A minibinder against the DNA polymerase III chi subunit

The binder covers a patch of the bacterial DNA polymerase III chi subunit where two tryptophans, a phenylalanine and a proline form a nonpolar surface, bordered by acidic residues and histidines. Two strands of the 83-residue minibinder lie against this patch. All structures and binding outcomes here are computed predictions, with no experimental measurements behind them.

Target sequence: MSQVTFYLMNEQDDAQASAVEWLACQLAAESWGAGHLYLFCDDEAQALRLDELLWQLPPERFVPHQLQGESGQAPVEIGHQPPKRRYARLINLARETPLFAGHFAQVVDFVPTDETQKQQARERYKHYRQAGHALEMRDQPVLAAPDPAQP

Starting binder sequence: VSLSLRDRPRFRLIAYRDEDGGFVVFGKFKNLSESFTSDIEKEMMAALEKYASLGLSDENLEKLKEEVRKIEDKYQAKLKALQ

The two are predicted to dock like this:
């Protein structure tokens, strides 16, 4: 059984950025030290966007991350296939409910502002509930600026 | 520890403690040759081995951090020279 947290988005996408993708990267940047993360994407294009976003975020601090299939054991892995390693947290960016969600102690999901995507999130919520996961809703967080404190 | 060229950094490095309490160095590189990447990794591993035998004091950790920063600065300068 997993703890599933849905974040209710209040920012809309713009031409250059998905609000969900930005928040997912910020959550990963804040939590990778507490356990390994898997960022689950719809497809390779989305995984490559997240790889680039984590390269840039936070601007003053490097989040060790890699794409699924690359060599190494980075604490943040990004992919569009079922995970092949053990992780503490799943961050779901895919439209379909990840059937492997129960393998994670914590699952993060999102309710975007777009009506079609909201409906998809409602379907995921139903599937998590039917699978017996614990569910929680949270408002989109105001994330702190990257910590300027050195070591 | 990470170093960026202003707008478009080509590599980033970090040293952190893993679950077993050991130091791990992780690097991510963009548009760099395999040999360039291997050189950075060799220098980082040498620095870790140097300080691994000295024990875990605050002073030794600061020396390791400074050595890592010097390696990063060296390879950032080399990268700039190739542009």

On the binder's first strand, Arg12, Ile14 and Tyr16 together cover target Trp32, Trp55, Phe62, Pro64 and Pro75. On its second, Phe26 joins the nonpolar contact, while Lys28 and Lys30 reach the target's acidic residues. Every mutation is in the binder, and each step is made from the best design so far, initially the starting sequence.

Step 1. The mutations are p.Arg12Leu and p.Lys28Phe. Arg12 rests on target Trp55 and Phe62 and hydrogen-bonds to the Trp55 backbone; Lys28 forms salt bridges with target Asp51 and Glu70. Predicted binding trails that of the starting design. No reliable pose emerges, plausibly because neither nonpolar replacement can supply those polar interactions.

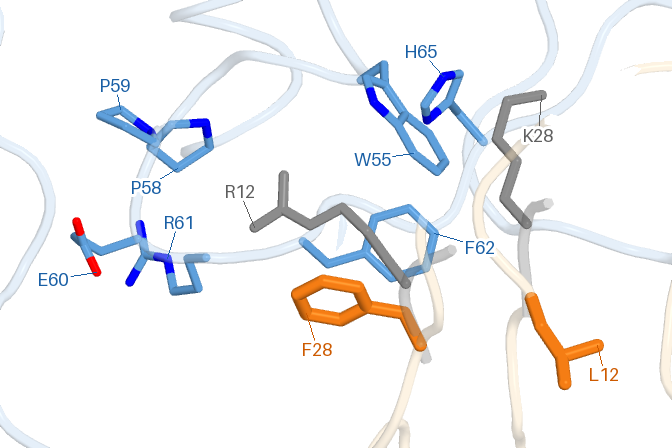
The p.Arg12Leu and p.Lys28Phe variant laid onto the earlier pose, with old side chains gray, new ones orange and target residues, including Trp55, Phe62 and His65, blue. Only one of the repeated predictions is pictured each time, with dashes for its possible hydrogen bonds; the text counts only contacts that most of the models share.

Step 2. On the first strand, p.Phe11Asn and p.Leu13Lys replace residues that only graze target Trp55 and Phe62, respectively. The variant is predicted to be a weaker binder than the starting design. Its placement is uncertain, and such light contacts do not explain the loss. Polar replacements may disturb the binder's own packing.

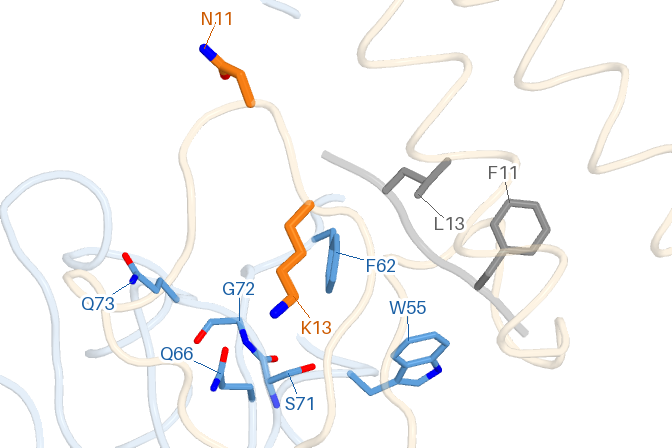
The p.Phe11Asn and p.Leu13Lys variant laid onto the earlier pose, near target Trp55, Phe62 and Gln66.

Step 3. Here p.Pro9Leu changes a loop residue that brushes target Trp55, and p.Phe26Ile replaces the ring lying on target Phe62, Pro64 and Ala74. With this pair, modelled binding suffers. The new contacts cannot be assigned, but a branched isoleucine may cover this surface less well than a flat ring.

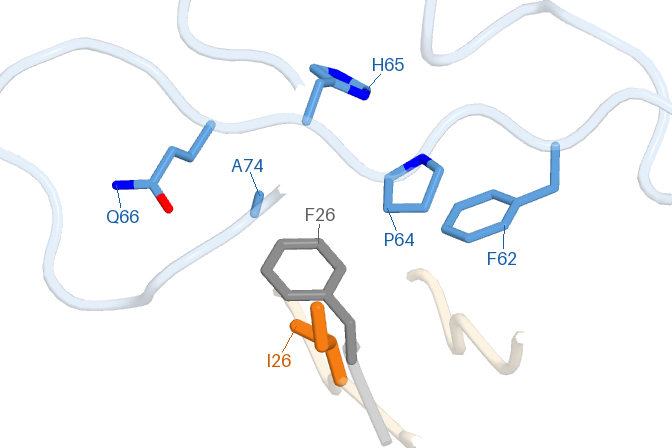
The p.Phe26Ile site beside target Phe62, Pro64 and Ala74.

Step 4. The same positions receive p.Pro9Tyr and p.Phe26Ser, altering the light touch on target Trp55 and the packing against target Phe62, Pro64 and Ala74. The computed consequence is weakened binding. The model settles on no dependable arrangement. Serine probably offers too little nonpolar surface, although losing the loop proline may also matter.

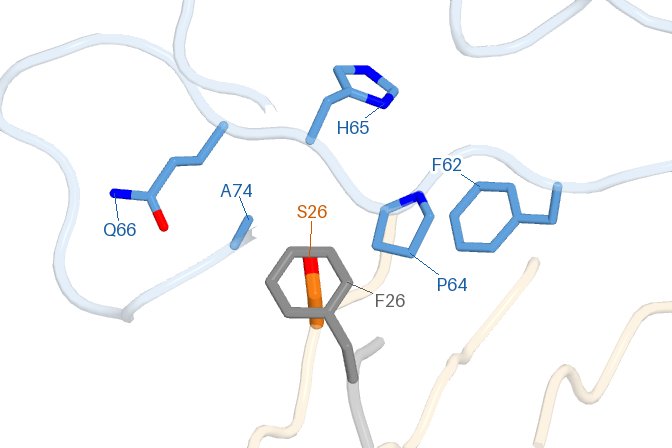
The p.Phe26Ser site with target Phe62, Pro64 and His65.

Step 5. The pair is p.Arg12Tyr and p.Lys30Gly. Both old residues lie against target Trp55, and binder Lys30 also forms a salt bridge with target Glu52. The variant is expected to fall short of the starting design in binding. Its contacts are unresolved. Tyrosine may fit poorly where flexible arginine lies, and glycine may loosen the second strand.

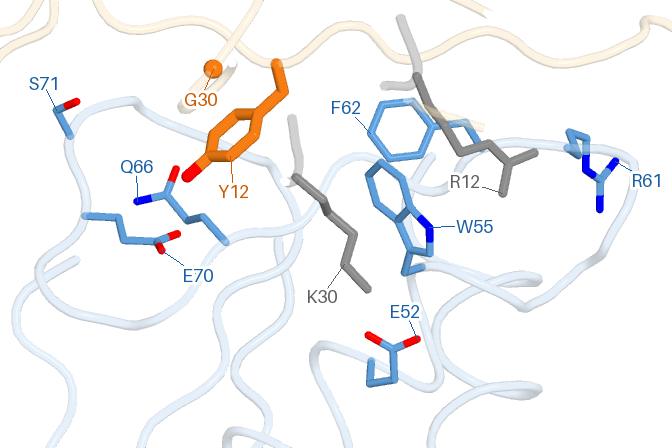
The p.Arg12Tyr and p.Lys30Gly variant laid onto the earlier pose, near target Glu52, Trp55 and Phe62.

Step 6. Adjacent first-strand residues change in p.Leu13Trp and p.Ile14Phe. Leu13 hardly reaches target Phe62, whereas Ile14 nestles among target Trp32, Phe62 and Pro64. When the pair is modelled, the complex is destabilized. No trustworthy pose results. Both replacements are larger, so crowding at the interface or within the binder is a possible cause.

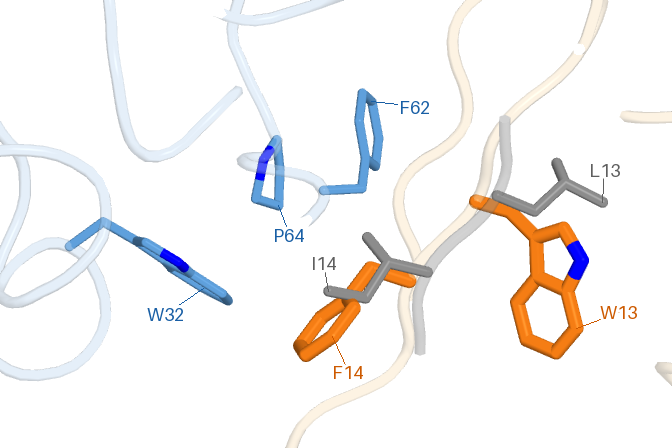
The p.Leu13Trp and p.Ile14Phe sites with target Trp32, Phe62 and Pro64.

Step 7. This step combines p.Ile14Tyr with p.Lys28Phe. Ile14 contacts target Trp32, Phe62 and Pro64; Lys28 runs along target Trp55, Phe62 and His65 and pairs with target Asp51 and Glu70. Computed binding falls behind that of the starting design, which remains the best so far. The binder's position is unclear, but added bulk and the lost charge could each contribute.

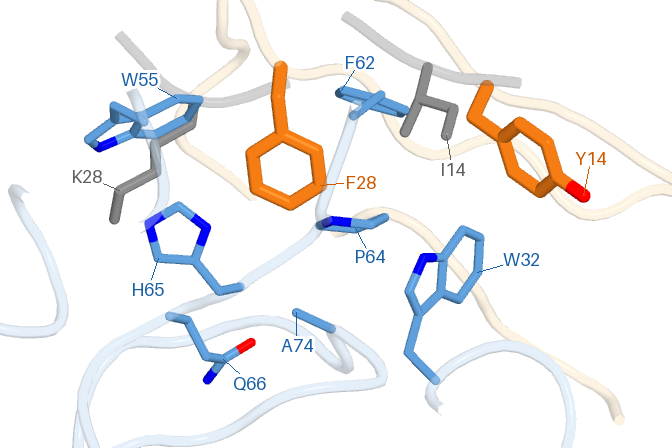
The p.Ile14Tyr and p.Lys28Phe sites with target Trp32, Trp55, Phe62 and Pro64.

Step 8. The mutations are p.Val24Ala in the second strand and p.Thr37Val in the first helix. Neither old residue makes steady contact with the target. The variant is predicted to be a far stronger binder and becomes the best design so far, with both mutations carried forward. The new residues make no steady contact either, but binder Arg10 now lies on target Trp55 and binder Asp18 hydrogen-bonds to target His36. The effect appears indirect, perhaps through internal packing that seats the strands better, and cannot be assigned to either mutation alone.

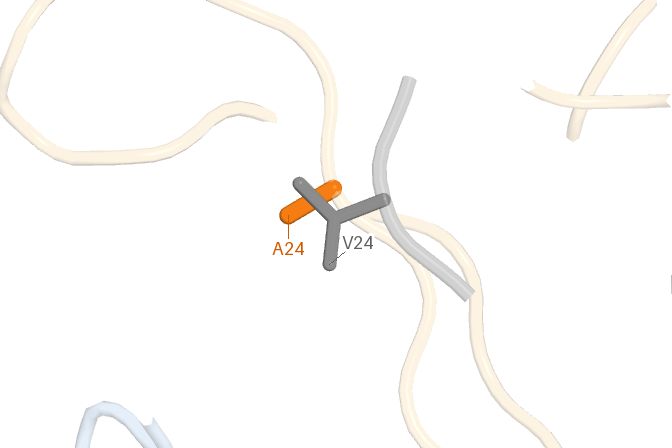
The p.Val24Ala site, with no target residue close enough to be drawn.

Step 9. Next come p.Tyr16Ile and p.Glu19His. Tyr16 covers target Trp32, Pro64 and Pro75, and Glu19, in a binder loop, leans on target His36. Predicted binding suffers greatly relative to the best design so far. The variant cannot be placed reliably. Isoleucine may lack the reach of the tyrosine ring, though the loop change could share responsibility.

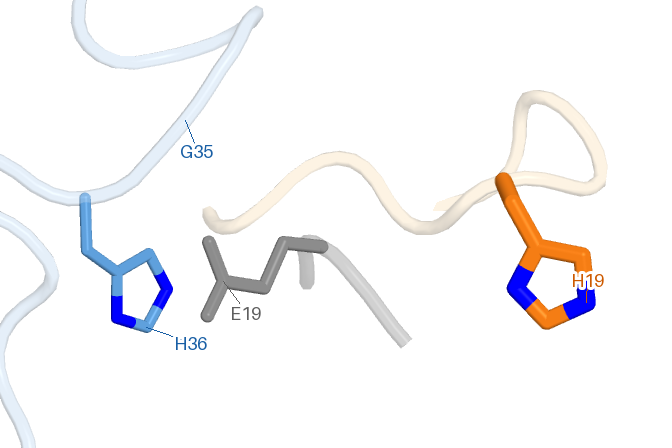
The p.Glu19His site, with the variant laid onto the earlier pose, beside target Gly35 and His36.

Step 10. The pair is p.Arg10Gln and p.Phe26His. Arg10, on the first strand, rests on target Trp55, and Phe26 now meets target Phe62, Pro64, His65 and Ala74. The modelled consequence is greatly weakened binding. Gln10 only skims target Trp55. His26 keeps target Pro64 and hydrogen-bonds to the target His65 backbone, but gives up the other packing. Binder Lys28 loses its bond to that backbone, and binder Asp18 its bond to target His36. The new polar contact apparently cannot make up for the reduced nonpolar coverage.

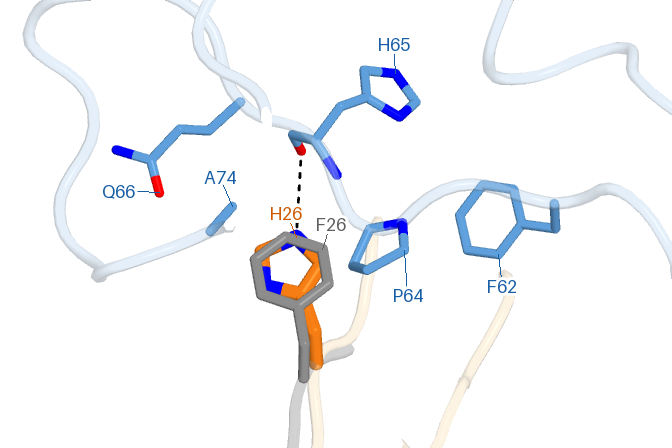
The p.Phe26His site with target Phe62, Pro64, His65 and Ala74.

Step 11. With p.Arg10Val and p.Asp18Tyr, the residues replaced are those lying on target Trp55 and hydrogen-bonding to target His36, respectively. The variant is expected to fall far short of the best design so far. Val10 still contacts target Trp55, Tyr18 scarcely meets target His36, and binder Lys28 loses its bond to the target His65 backbone. That remote loss suggests a subtly poorer seating of the strands.

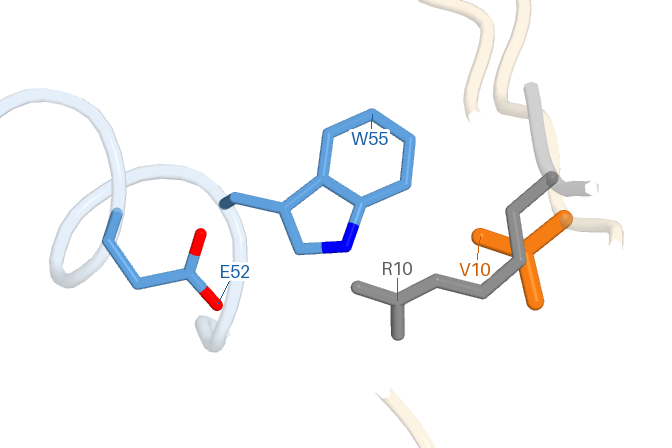
The p.Arg10Val site beside target Glu52 and Trp55.

Step 12. The mutations are p.Asp18Ile and p.Lys28Arg. Asp18 bonds to target His36; Lys28 pairs with target Asp51, lies along target Trp55, Phe62 and His65, and bonds to the His65 backbone. In the model, the complex is strongly destabilized. Arg28 reaches target Asp51 and Glu70 and adds a bond to target His65, but leaves target Phe62, while Ile18 has no steady contact. The pose shifts, separating binder Arg10, Glu19 and Phe26 from target Trp55, His36 and His65, respectively. The local polar gains seem to be outweighed by a worse overall fit.

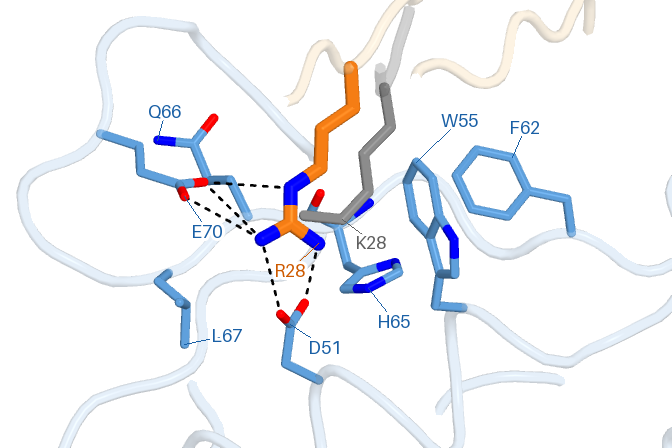
The p.Lys28Arg site with target Asp51, Trp55, His65 and Glu70.

Step 13. Both p.Phe26Met and p.Lys30Tyr fall on the second strand. Phe26 covers target Phe62, Pro64, His65 and Ala74, and Lys30 meets target Glu52 and Trp55. Predicted binding trails that of the best design so far by a wide margin. No convincing pose is found. Methionine is nonpolar but may be too flexible to replace the ring, and tyrosine may crowd target Trp55.

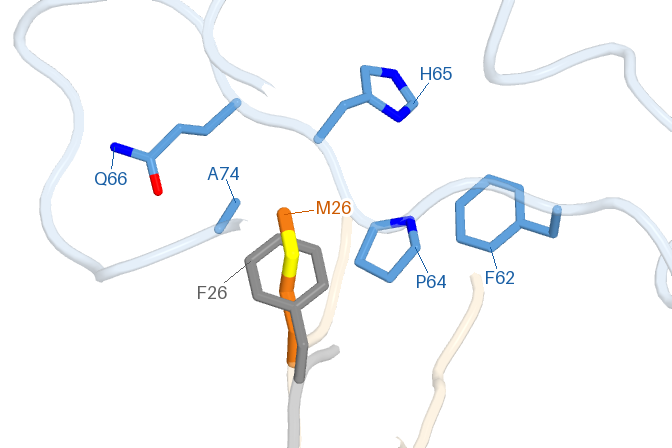
The p.Phe26Met site beside target Phe62, Pro64 and Ala74.

Step 14. Here p.Ile14Tyr alters the contact with target Trp32, Phe62 and Pro64, and p.Asp18Phe replaces the hydrogen-bond partner of target His36. The variant is computed to be a much weaker binder. Its geometry is uncertain. As in steps 6 and 7, a ring may be too large at binder position 14, although none of these steps tests that change alone.

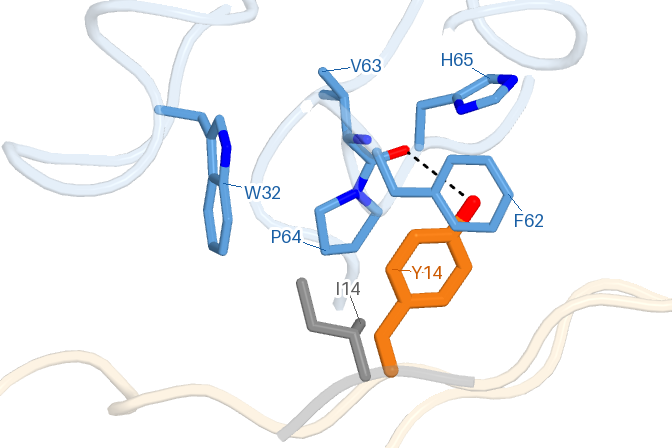
The p.Ile14Tyr site among target Trp32, Phe62 and Pro64.

Step 15. The pair is p.Glu19Gln, at the loop contact with target His36, and p.Phe26Thr, at the contact with target Phe62, Pro64, His65 and Ala74. Modelled binding suffers severely. There is no dependable structure to inspect. Glutamine keeps the size of glutamate, making the small, polar threonine the likelier cause, but the lost charge cannot be excluded.

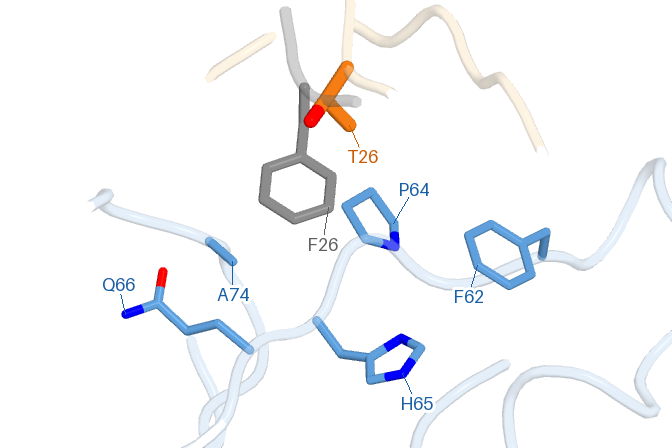
The p.Phe26Thr site with target Phe62, Pro64 and His65.

Step 16. The same positions take p.Glu19Arg and p.Phe26Pro, again changing the contacts with target His36 and the patch around target Pro64. The predicted consequence is sharply weakened binding. The binder adopts a different pose, in which neither new residue holds a steady target contact. Proline lacks both an aromatic ring and a backbone amide hydrogen, so it may disrupt the strand as well as the packing.

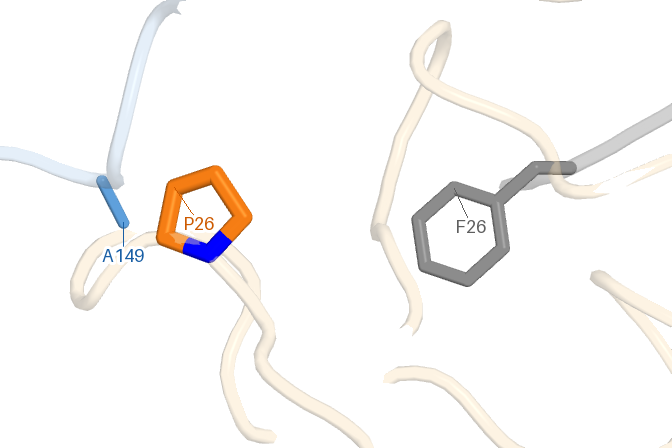
The p.Phe26Pro site, with the old binder laid onto the new pose, near target Ala149.

Step 17. The mutations are p.Phe11Leu and p.Lys30Ala. Phe11 grazes target Trp55, while Lys30 lies against that ring and forms a salt bridge with target Glu52. The variant is expected to surpass the best design so far in binding, and both mutations are carried forward. Leu11 still only grazes target Trp55, and Ala30 keeps the packing there. Binder Arg10 now pairs with target Glu52, although binder Tyr16 leaves target Pro64 and binder Asp18 loses its bond to target His36. Alanine may make room for Arg10, or leucine may suit the fold better; their effects are not separated.

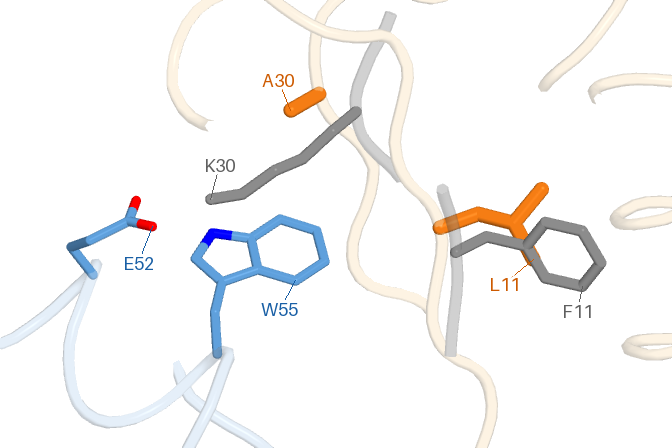
The p.Phe11Leu and p.Lys30Ala sites with target Glu52 and Trp55.

Step 18. This step pairs p.Arg12Ala with p.Phe26Val. Arg12 lies across target Trp55 and Phe62, and Phe26 across target Phe62, Pro64, His65 and Ala74. When the pair is modelled, the complex is greatly destabilized. No clear binding mode remains. Shortening both side chains probably uncovers target Phe62, which they share.

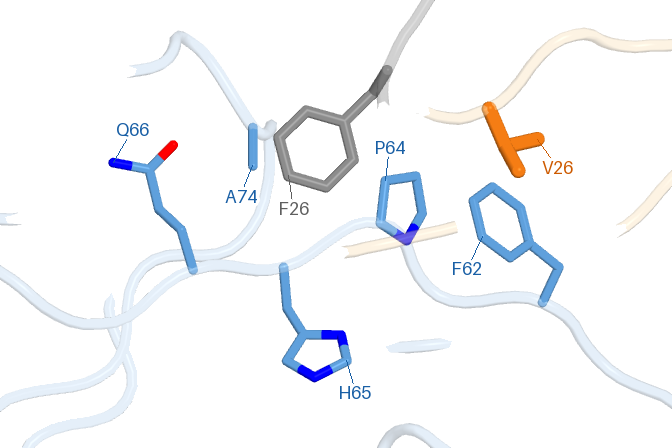
The p.Phe26Val site beside target Phe62, Pro64 and Ala74.

The best design overall is that of step 17, carrying p.Phe11Leu, p.Val24Ala, p.Lys30Ala and p.Thr37Val. It is predicted to bind far better than the starting design, and its interface is modelled with confidence.

Final binder sequence: VSLSLRDRPRLRLIAYRDEDGGFAVFGKFANLSESFVSDIEKEMMAALEKYASLGLSDENLEKLKEEVRKIEDKYQAKLKALQ

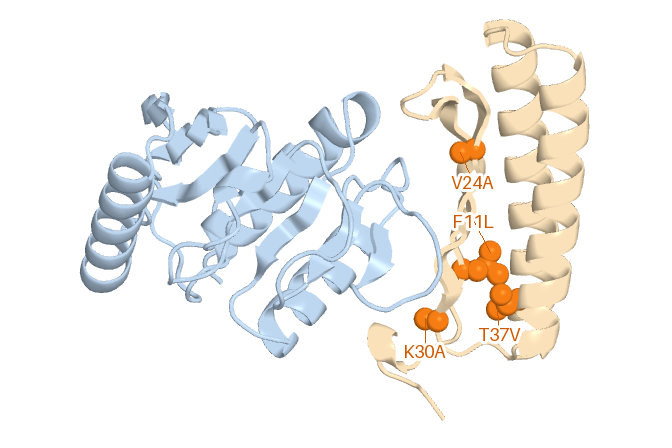
The whole final complex, with the target pale blue, the binder pale orange and the side chains that differ from the start as orange spheres.

The predictions favor a binder that covers target Trp32, Phe62 and Pro64 with closely fitting nonpolar side chains: a medium-sized branched one at Ile14, and rings at Tyr16 and Phe26. Around target Trp55, they favor long, positively charged binder residues. Arg10 and Arg12 lie on its ring, with Arg10 also reaching target Glu52, and Lys28 links target Asp51, Glu70 and the His65 backbone. At the edge, binder Glu19 rests on target His36 and hydrogen-bonds to its backbone.

The favored design also has Ala30 together with Leu11 and, away from the target, Ala24 together with Val37. It does without the Lys30 salt bridge and the Asp18 hydrogen bond. The predictions disfavor variants that replace binder Phe26, Arg12 or Lys28 (even with arginine), put a ring at position 14, or put a bulky, largely nonpolar residue at position 18. Because mutations come in pairs throughout, each single-position preference is an inference, best supported at Phe26 and Ile14, where it recurs with different partners.